# Substitutions in a minibinder against a SnoaL-like domain protein

Target, a SnoaL-like domain-containing protein from Actinomycetes: MATFEPTSDIDKHAELYAQVLNSGDAEALNALYTEDAIAVWEPDQPLTGAARKAALAEFLTMNPVMTAKTRESYVTGDTALLFVDWTMEIDTPDGRRSDSGVGVDVVRRGADGKWRHAVDSPYSGTK

Starting binder, 84 residues: SSEEEERAYFRAIVRSAAYGAAFLAEAPPELREKLRHAIKTGDIELIEEGIRIAKGHPGNPHARRLAEHLEKLLEAVKRRRAAQ

Co-folded model of the target and the binder:
Amino acid sequence: MATFEPTSDIDKHAELYAQVLNSGDAEALNALYTEDAIAVWEPDQPLTGAARKAALAEFLTMNPVMTAKTRESYVTGDTALLFVDWTMEIDTPDGRRSDSGVGVDVVRRGADGKWRHAVDSPYSGTK
Amino acid sequence: SSEEEERAYFRAIVRSAAYGAAFLAEAPPELREKLRHAIKTGDIELIEEGIRIAKGHPGNPHARRLAEHLEKLLEAVKRRRAAQ
Repeated sequence: MATFEPTSDIDKHAELYAQVLNSGDAEALNALYTEDAIAVWEPDQPLTGAARKAALAEFLTMNPVMTAKTRESYVTGDTALLFVDWTMEIDTPDGRRSDSGVGVDVVRRGADGKWRHAVDSPYSGTK
Repeated sequence: SSEEEERAYFRAIVRSAAYGAAFLAEAPPELREKLRHAIKTGDIELIEEGIRIAKGHPGNPHARRLAEHLEKLLEAVKRRRAAQ
């Protein structure tokens, strides 16, 4: 299995996230989040802390396959706002099913110079 | 449209699994496997049982959202079965 680490290149973060998600490695994927990160997988009810990690691990059991492409990237200091076009395919009772959307993500550069999700909001740019 | 219904089905599956995992973070492993099995199979009776379990734990901070998404999943599964 490939070994993945966060990147210092903001323009590679979204594609790296998809690669790590596709590997199924929950520990590696969690390393792409800040410890205090929130996941806004639906409006008004973010998943945080242990709940966020549990939800992500459960999602990986659906054998997801993701593509991601940064549409827009805005950087100020150690904060980035990304608009990310993504596709996602998962196992369901009726076979493989897919969805797509535009994520609006806040990404933070840590003391190690590496970018990690601080706010994971996969539908916020979707009309 | 049927595209909107497909997206709703996808999202109900994912959100039920996510809030189920959050709800069950400290639950016995057998309950977690039961909910996972219900979602992965689309088993109507098991989904209905999951809803009852979630509603029976109103003090759990994820219970309401879990119940809401399982209800959406249940409706989606019933609709898909009726169309087959």

The site combined hydrophobic target residues, including Trp41, Phe59, Met62, Met88 and Ile90, with the acidic Glu42, Glu58, Asp94 and Asp99. The binder lay across it mainly through helix 1, with further contacts from helices 2 and 4.

All structures and binding outcomes here were computed, and none was measured experimentally. Each variant was made from, and compared with, the reference, meaning the best design up to that point.

## Ile13 to Val

Changing Ile13 to Val in binder helix 1 left predicted affinity about the same. Both side chains rested against the target's Met62 and Thr92, so the shorter one apparently sufficed. Nearby, binder Tyr9 rearranged its hydrogen bonds and Glu6 lost its salt bridge to target Arg97. The starting design remained the reference.

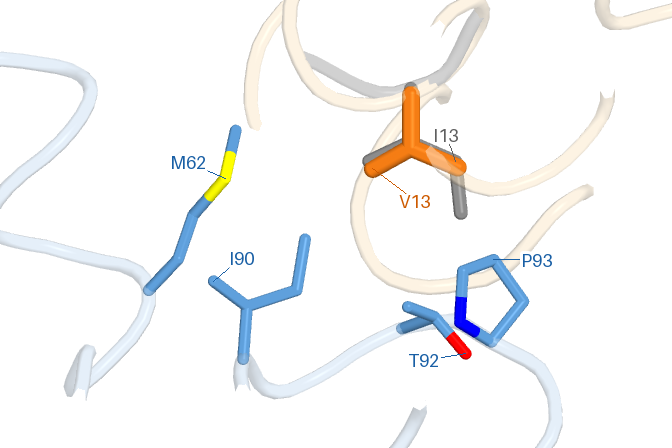
Ile13 to Val beside target Met62, Ile90, Thr92 and Pro93, with the old side chain gray, the new one orange and target residues blue. Each close-up shows one of several predicted models, with close polar atoms joined by dashes; the text follows the consensus of the predictions, so the two can differ.

## Tyr9 to Asn

With Tyr9 changed to Asn in helix 1, predicted affinity increased greatly. Tyrosine had lain against target Asp94 and hydrogen-bonded to it, whereas asparagine only grazed Asp94 and Arg97. Binder Arg80, already paired with Asp94, now packed against it too, but the contacts did not explain so large a gain. This variant became the reference.

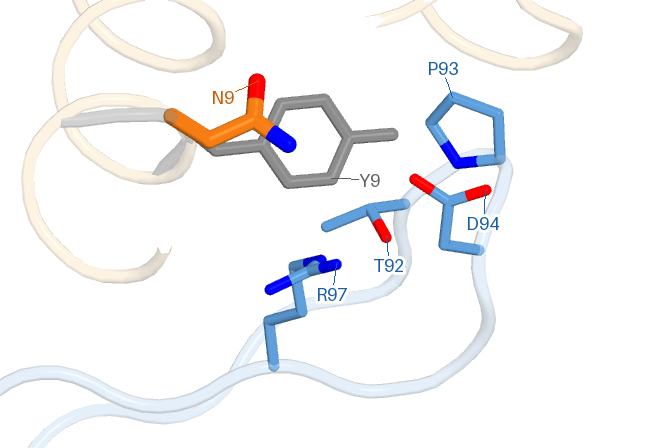
Tyr9 to Asn near target Thr92, Pro93, Asp94 and Arg97.

## Arg15 to Ser

Replacing Arg15 in helix 1 with Ser gave a much poorer predicted binder. Arginine had reached the backbone of target Trp41 with a hydrogen bond while lying against Glu42. Serine touched and hydrogen-bonded to Glu42 but lost the Trp41 bond. Binder Arg11 took over that bond and gave up its salt bridge to target Asp99, suggesting that one arginine could not cover both places. Arg15 was retained.

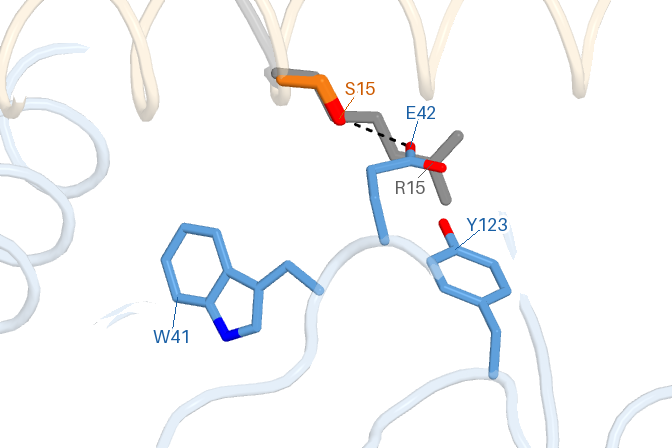
Arg15 to Ser with target Trp41, Glu42 and Tyr123.

## Ala25 to Glu

Ala25 to Glu, in the loop after helix 1, ranked higher. Alanine had scarcely reached target Ala54, while the longer glutamate settled against Ala50, and binder Pro61 gained contact with target Gln45. No salt bridge appeared, so the benefit may have come from extra packing at the edge of the site. Glu25 joined Asn9 in the reference.

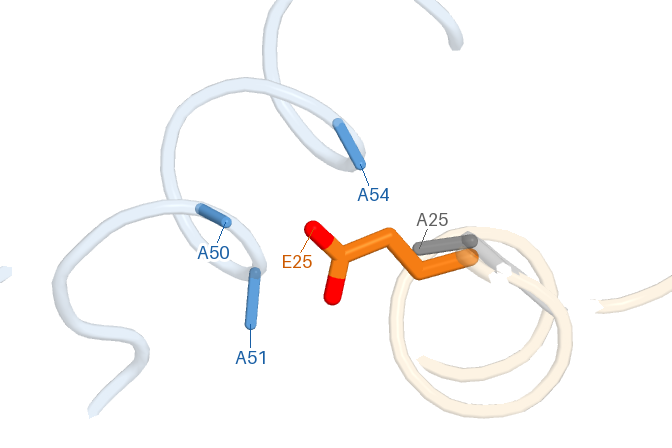
Ala25 to Glu alongside target Ala50, Ala51 and Ala54.

## His69 to Asn

Predicted affinity fell sharply when His69 in helix 4 became Asn. Asparagine preserved the hydrogen bond to target Glu42 but not the packing that the histidine ring had supplied. Binder Arg65 also lost its salt bridge to Glu42, and the hydrogen bond from binder Tyr19 moved to that residue's backbone. The ring probably helped organize these partners around the carboxylate, and His69 stayed.

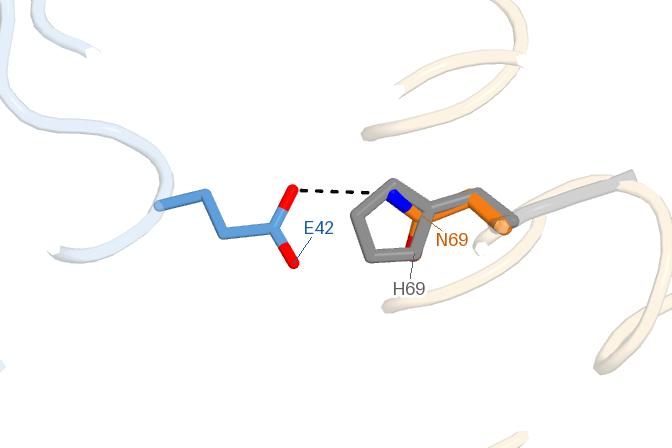
His69 to Asn next to target Glu42.

## Arg11 to Gln

The Arg11 to Gln variant, in helix 1, ranked lower. Glutamine still leaned on target Tyr123, but being neutral it could not keep the salt bridge to Asp99. Positive charge therefore seemed useful here beyond the packing alone. The reference was unchanged.

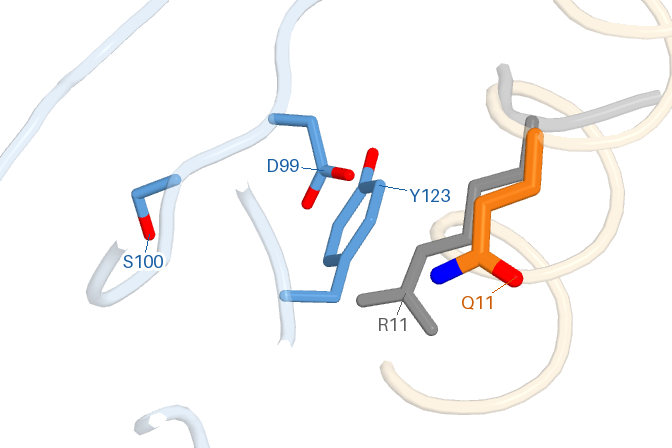
Arg11 to Gln among target Asp99, Ser100 and Tyr123.

## Asn9 to Tyr and Arg65 to Glu

Combining Asn9 to Tyr with Arg65 to Glu in helix 4 greatly decreased predicted affinity. Tyr9 recovered its packing and hydrogen bond with target Asp94. Arg65 had paired with target Glu42, hydrogen-bonded to the Pro43 backbone and touched Gln45, but glutamate kept only the Gln45 contact. Placing an acid near Glu42 was a plausible cost, although the substitutions were not separated in this variant. Neither was carried forward.

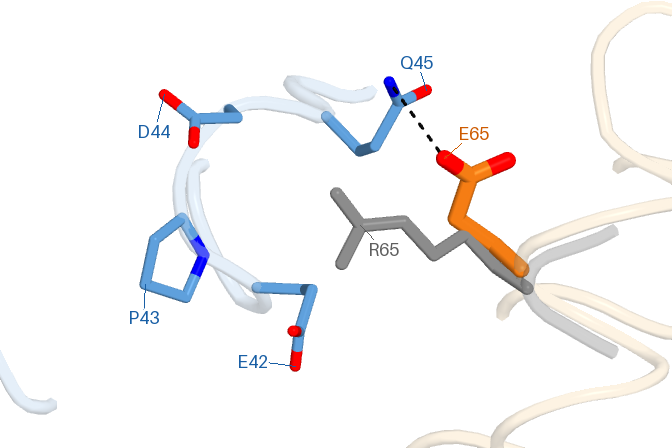
Arg65 to Glu with target Glu42, Pro43, Asp44 and Gln45.

## Phe10 to Val

Shrinking Phe10 to Val in helix 1 made a far poorer predicted binder. The ring had spread across the target's Met88, Ile90, Arg97, Ser98 and Asp99, whereas valine reached only Ile90 and Arg97. Binder Arg7 also lost its bonds to target Asp99 and the Ser100 backbone. Hydrophobic character alone seemed insufficient without the size to cover these strands, and Phe10 was kept.

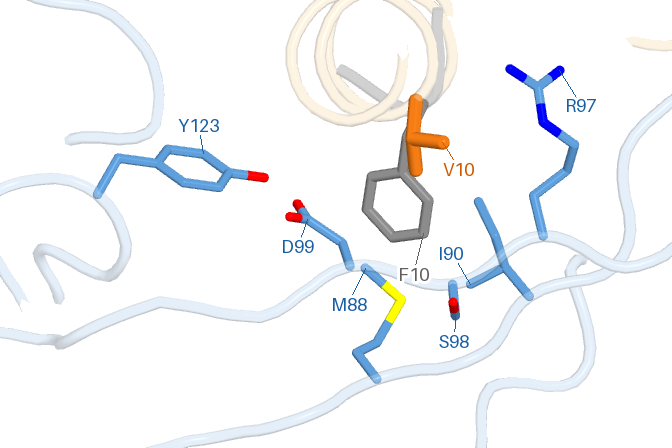
Phe10 to Val against target Met88, Ile90, Arg97, Ser98, Asp99 and Tyr123.

## Arg7 to Glu

Arg7 to Glu, near the start of helix 1, ranked far lower. In the reference, arginine formed a salt bridge with target Asp99 and hydrogen bonds with Ser100. Glutamate lost these and brought its negative charge close to Asp99, probably turning attraction into repulsion. The substitution was dropped.

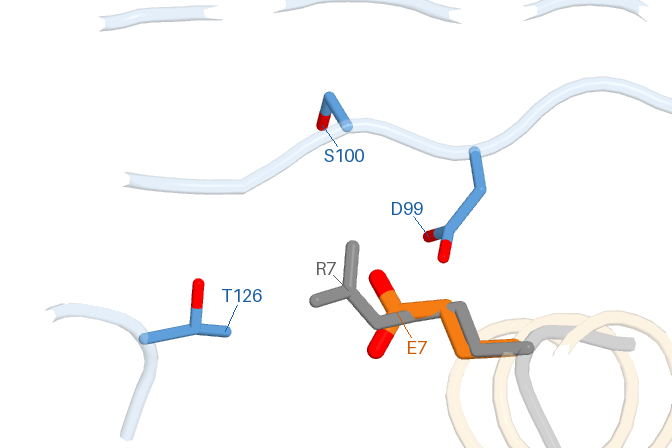
Arg7 to Glu near target Asp99, Ser100 and Thr126.

## Phe10 to Arg and Arg15 to Thr

Together, Phe10 to Arg and Arg15 to Thr caused a large decrease in predicted affinity. Arg10 gained a salt bridge to target Asp99 and a hydrogen bond to the Ser98 backbone, but left Met88, Ile90 and Arg97. Thr15 touched target Trp41 and hydrogen-bonded to Glu42, yet lacked the bond to the Trp41 backbone. Either loss could have mattered, and the new polar contacts apparently did not compensate. The reference stood.

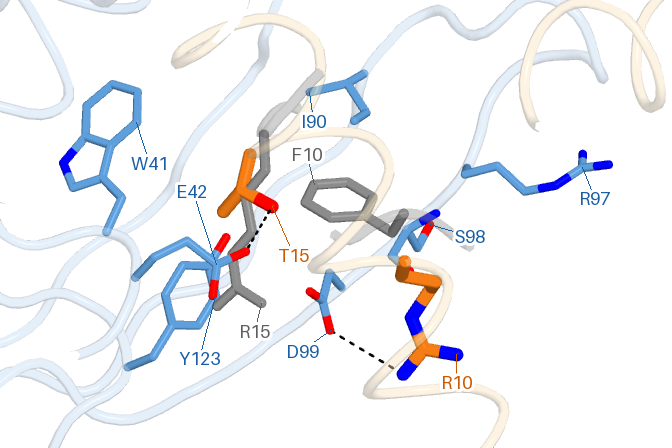
Phe10 to Arg and Arg15 to Thr with target Trp41, Glu42, Ile90, Arg97, Ser98, Asp99 and Tyr123.

## Arg15 to Ala

With Ala in place of Arg15, the design ranked much lower. Alanine retained only packing against target Glu42, and binder Tyr19 lost its hydrogen bond to that residue. Like serine and threonine, alanine made no bond to the target's Trp41 backbone, which suggested that the position needed arginine's reach, its charge or both. Arg15 again stayed.

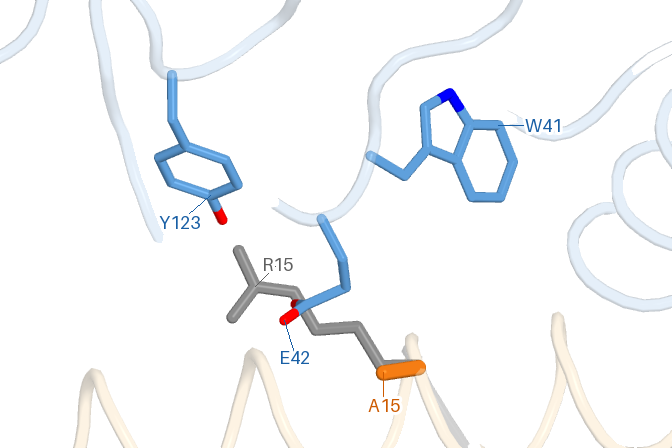
Arg15 to Ala beside target Trp41, Glu42 and Tyr123.

## Arg36 to Ala

Cutting Arg36 in helix 2 back to Ala reduced predicted affinity substantially. Arginine had lain across target Glu58 and Thr61 and formed a salt bridge with Glu58, while alanine made no lasting contact. Binder Lys40 also lost its hydrogen bond to the target's Thr61 backbone, so Arg36 may have held this part of helix 2 against the site. It was retained.

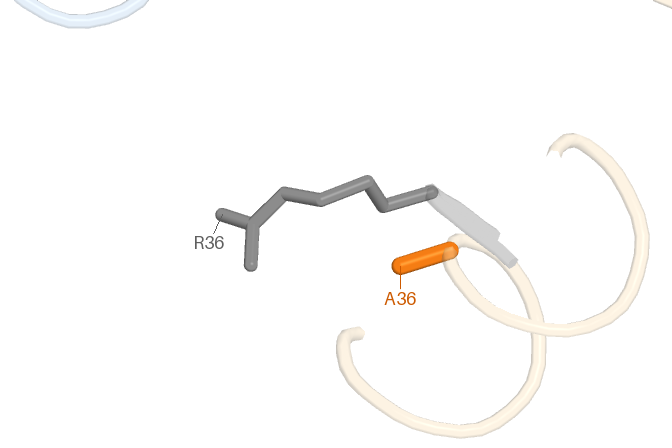
Arg36 to Ala, with the old binder laid onto the new pose and no target residue close enough to be drawn.

## Ala21 to Trp and Thr41 to Ser

The variant carrying Ala21 to Trp in helix 1 and Thr41 to Ser in helix 2 was a much poorer predicted binder. Alanine had fitted against target Ala54 and Glu58, but tryptophan kept only Ala54. Threonine and serine both just brushed target Pro93. Farther away, binder Arg7 and Tyr19 lost polar contacts. The bulky ring may have disturbed the seating of helix 1, though its effect was not isolated. Both substitutions were discarded.

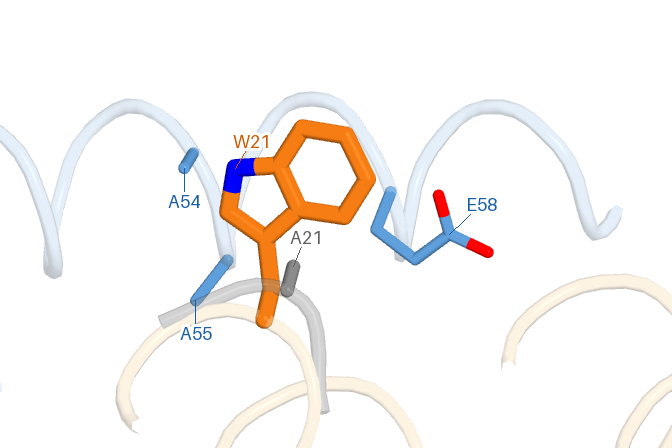
Ala21 to Trp facing target Ala54, Ala55 and Glu58.

## Lys40 to Arg

Exchanging Lys40 for Arg in helix 2 decreased predicted affinity. Lysine had packed against target Thr61 and hydrogen-bonded to its backbone, whereas arginine only skimmed Glu58, Thr61 and Pro93. Binder Arg7 also lost its salt bridge to target Asp99. With charge conserved, the shape of the side chain probably mattered, and Lys40 remained.

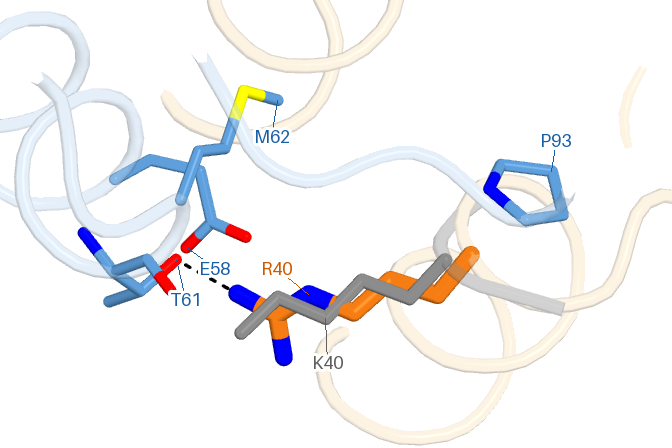
Lys40 to Arg near target Glu58, Thr61, Met62 and Pro93.

## Asn9 to Tyr and Glu26 to Asn

Asn9 to Tyr, paired with Glu26 to Asn in the loop after helix 1, ranked higher. Tyr9 again packed against target Asp94 and hydrogen-bonded to it, while binder Arg80 stopped packing there. Neither residue at position 26 held a steady target contact.

Removing an acid from a binder facing an acidic site might have helped, but neither substitution could be credited alone. Since replacing Tyr9 had earlier been strongly favorable, its effect may have depended on the surrounding sequence. This variant became the reference, with Tyr9, Glu25 and Asn26.

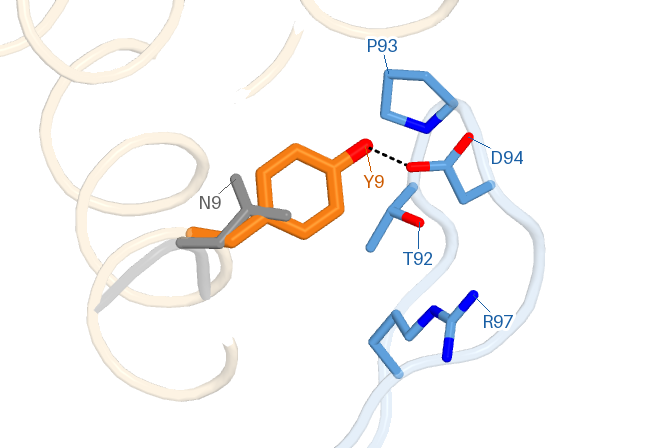
Asn9 to Tyr beside target Thr92, Pro93, Asp94 and Arg97.

## Glu6 to Leu and Arg7 to Lys

Making Glu6 to Leu and Arg7 to Lys in helix 1 produced no clear change in predicted affinity. Leucine replaced the salt bridge to target Arg97 with packing. Lysine preserved the salt bridge to Asp99 and hydrogen-bonded to the Ser100 side chain instead of its backbone. This was consistent with position 7 accepting either basic residue, although the two effects could have offset each other. The reference was kept.

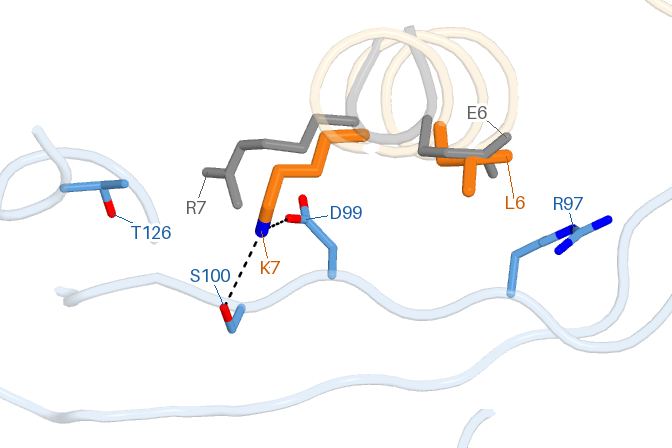
Glu6 to Leu and Arg7 to Lys with target Arg97, Asp99, Ser100 and Thr126.

## The final design

The best design overall: SSEEEERAYFRAIVRSAAYGAAFLENAPPELREKLRHAIKTGDIELIEEGIRIAKGHPGNPHARRLAEHLEKLLEAVKRRRAAQ

It ranked far higher than the start and had a confidently predicted interface. Because position 9 had returned to tyrosine, it differed only by Ala25 to Glu and Glu26 to Asn.

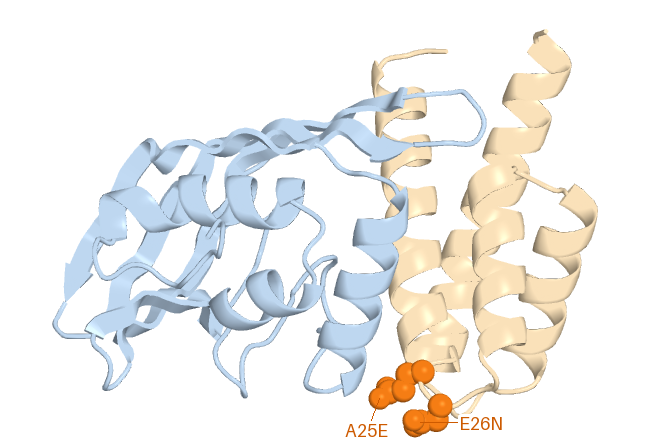
The final complex, with the target pale blue, the binder pale orange and the side chains that differ from the start as orange spheres.

## What this target wants from a binder

The predictions favored a large hydrophobic ring at binder position 10, covering target Met88 and Ile90, supported by basic residues facing the target's acids. On the binder, that meant Arg or possibly Lys at 7 and Arg at 11 for target Asp99, Arg15 for the target's Trp41 backbone, and Arg36 for target Glu58. Target Glu42 was best served by the binder's His69 and probably Arg65, alongside Tyr19. Binder Lys40 suited target Thr61 better than arginine did.

Elsewhere on the binder, position 13 accepted Ile or Val, and position 9 had no consistent preference between Tyr and Asn. The loop favored Glu25 over alanine, while Asn26 was supported only in combination with Tyr9.

The predictions argued against shortening binder residues 10, 15, 36 or 69, neutralizing Arg11, or placing an acid at 7. On the weaker evidence of paired substitutions, they also disfavored an acid at 65, arginine at 10 and a bulky side chain at 21.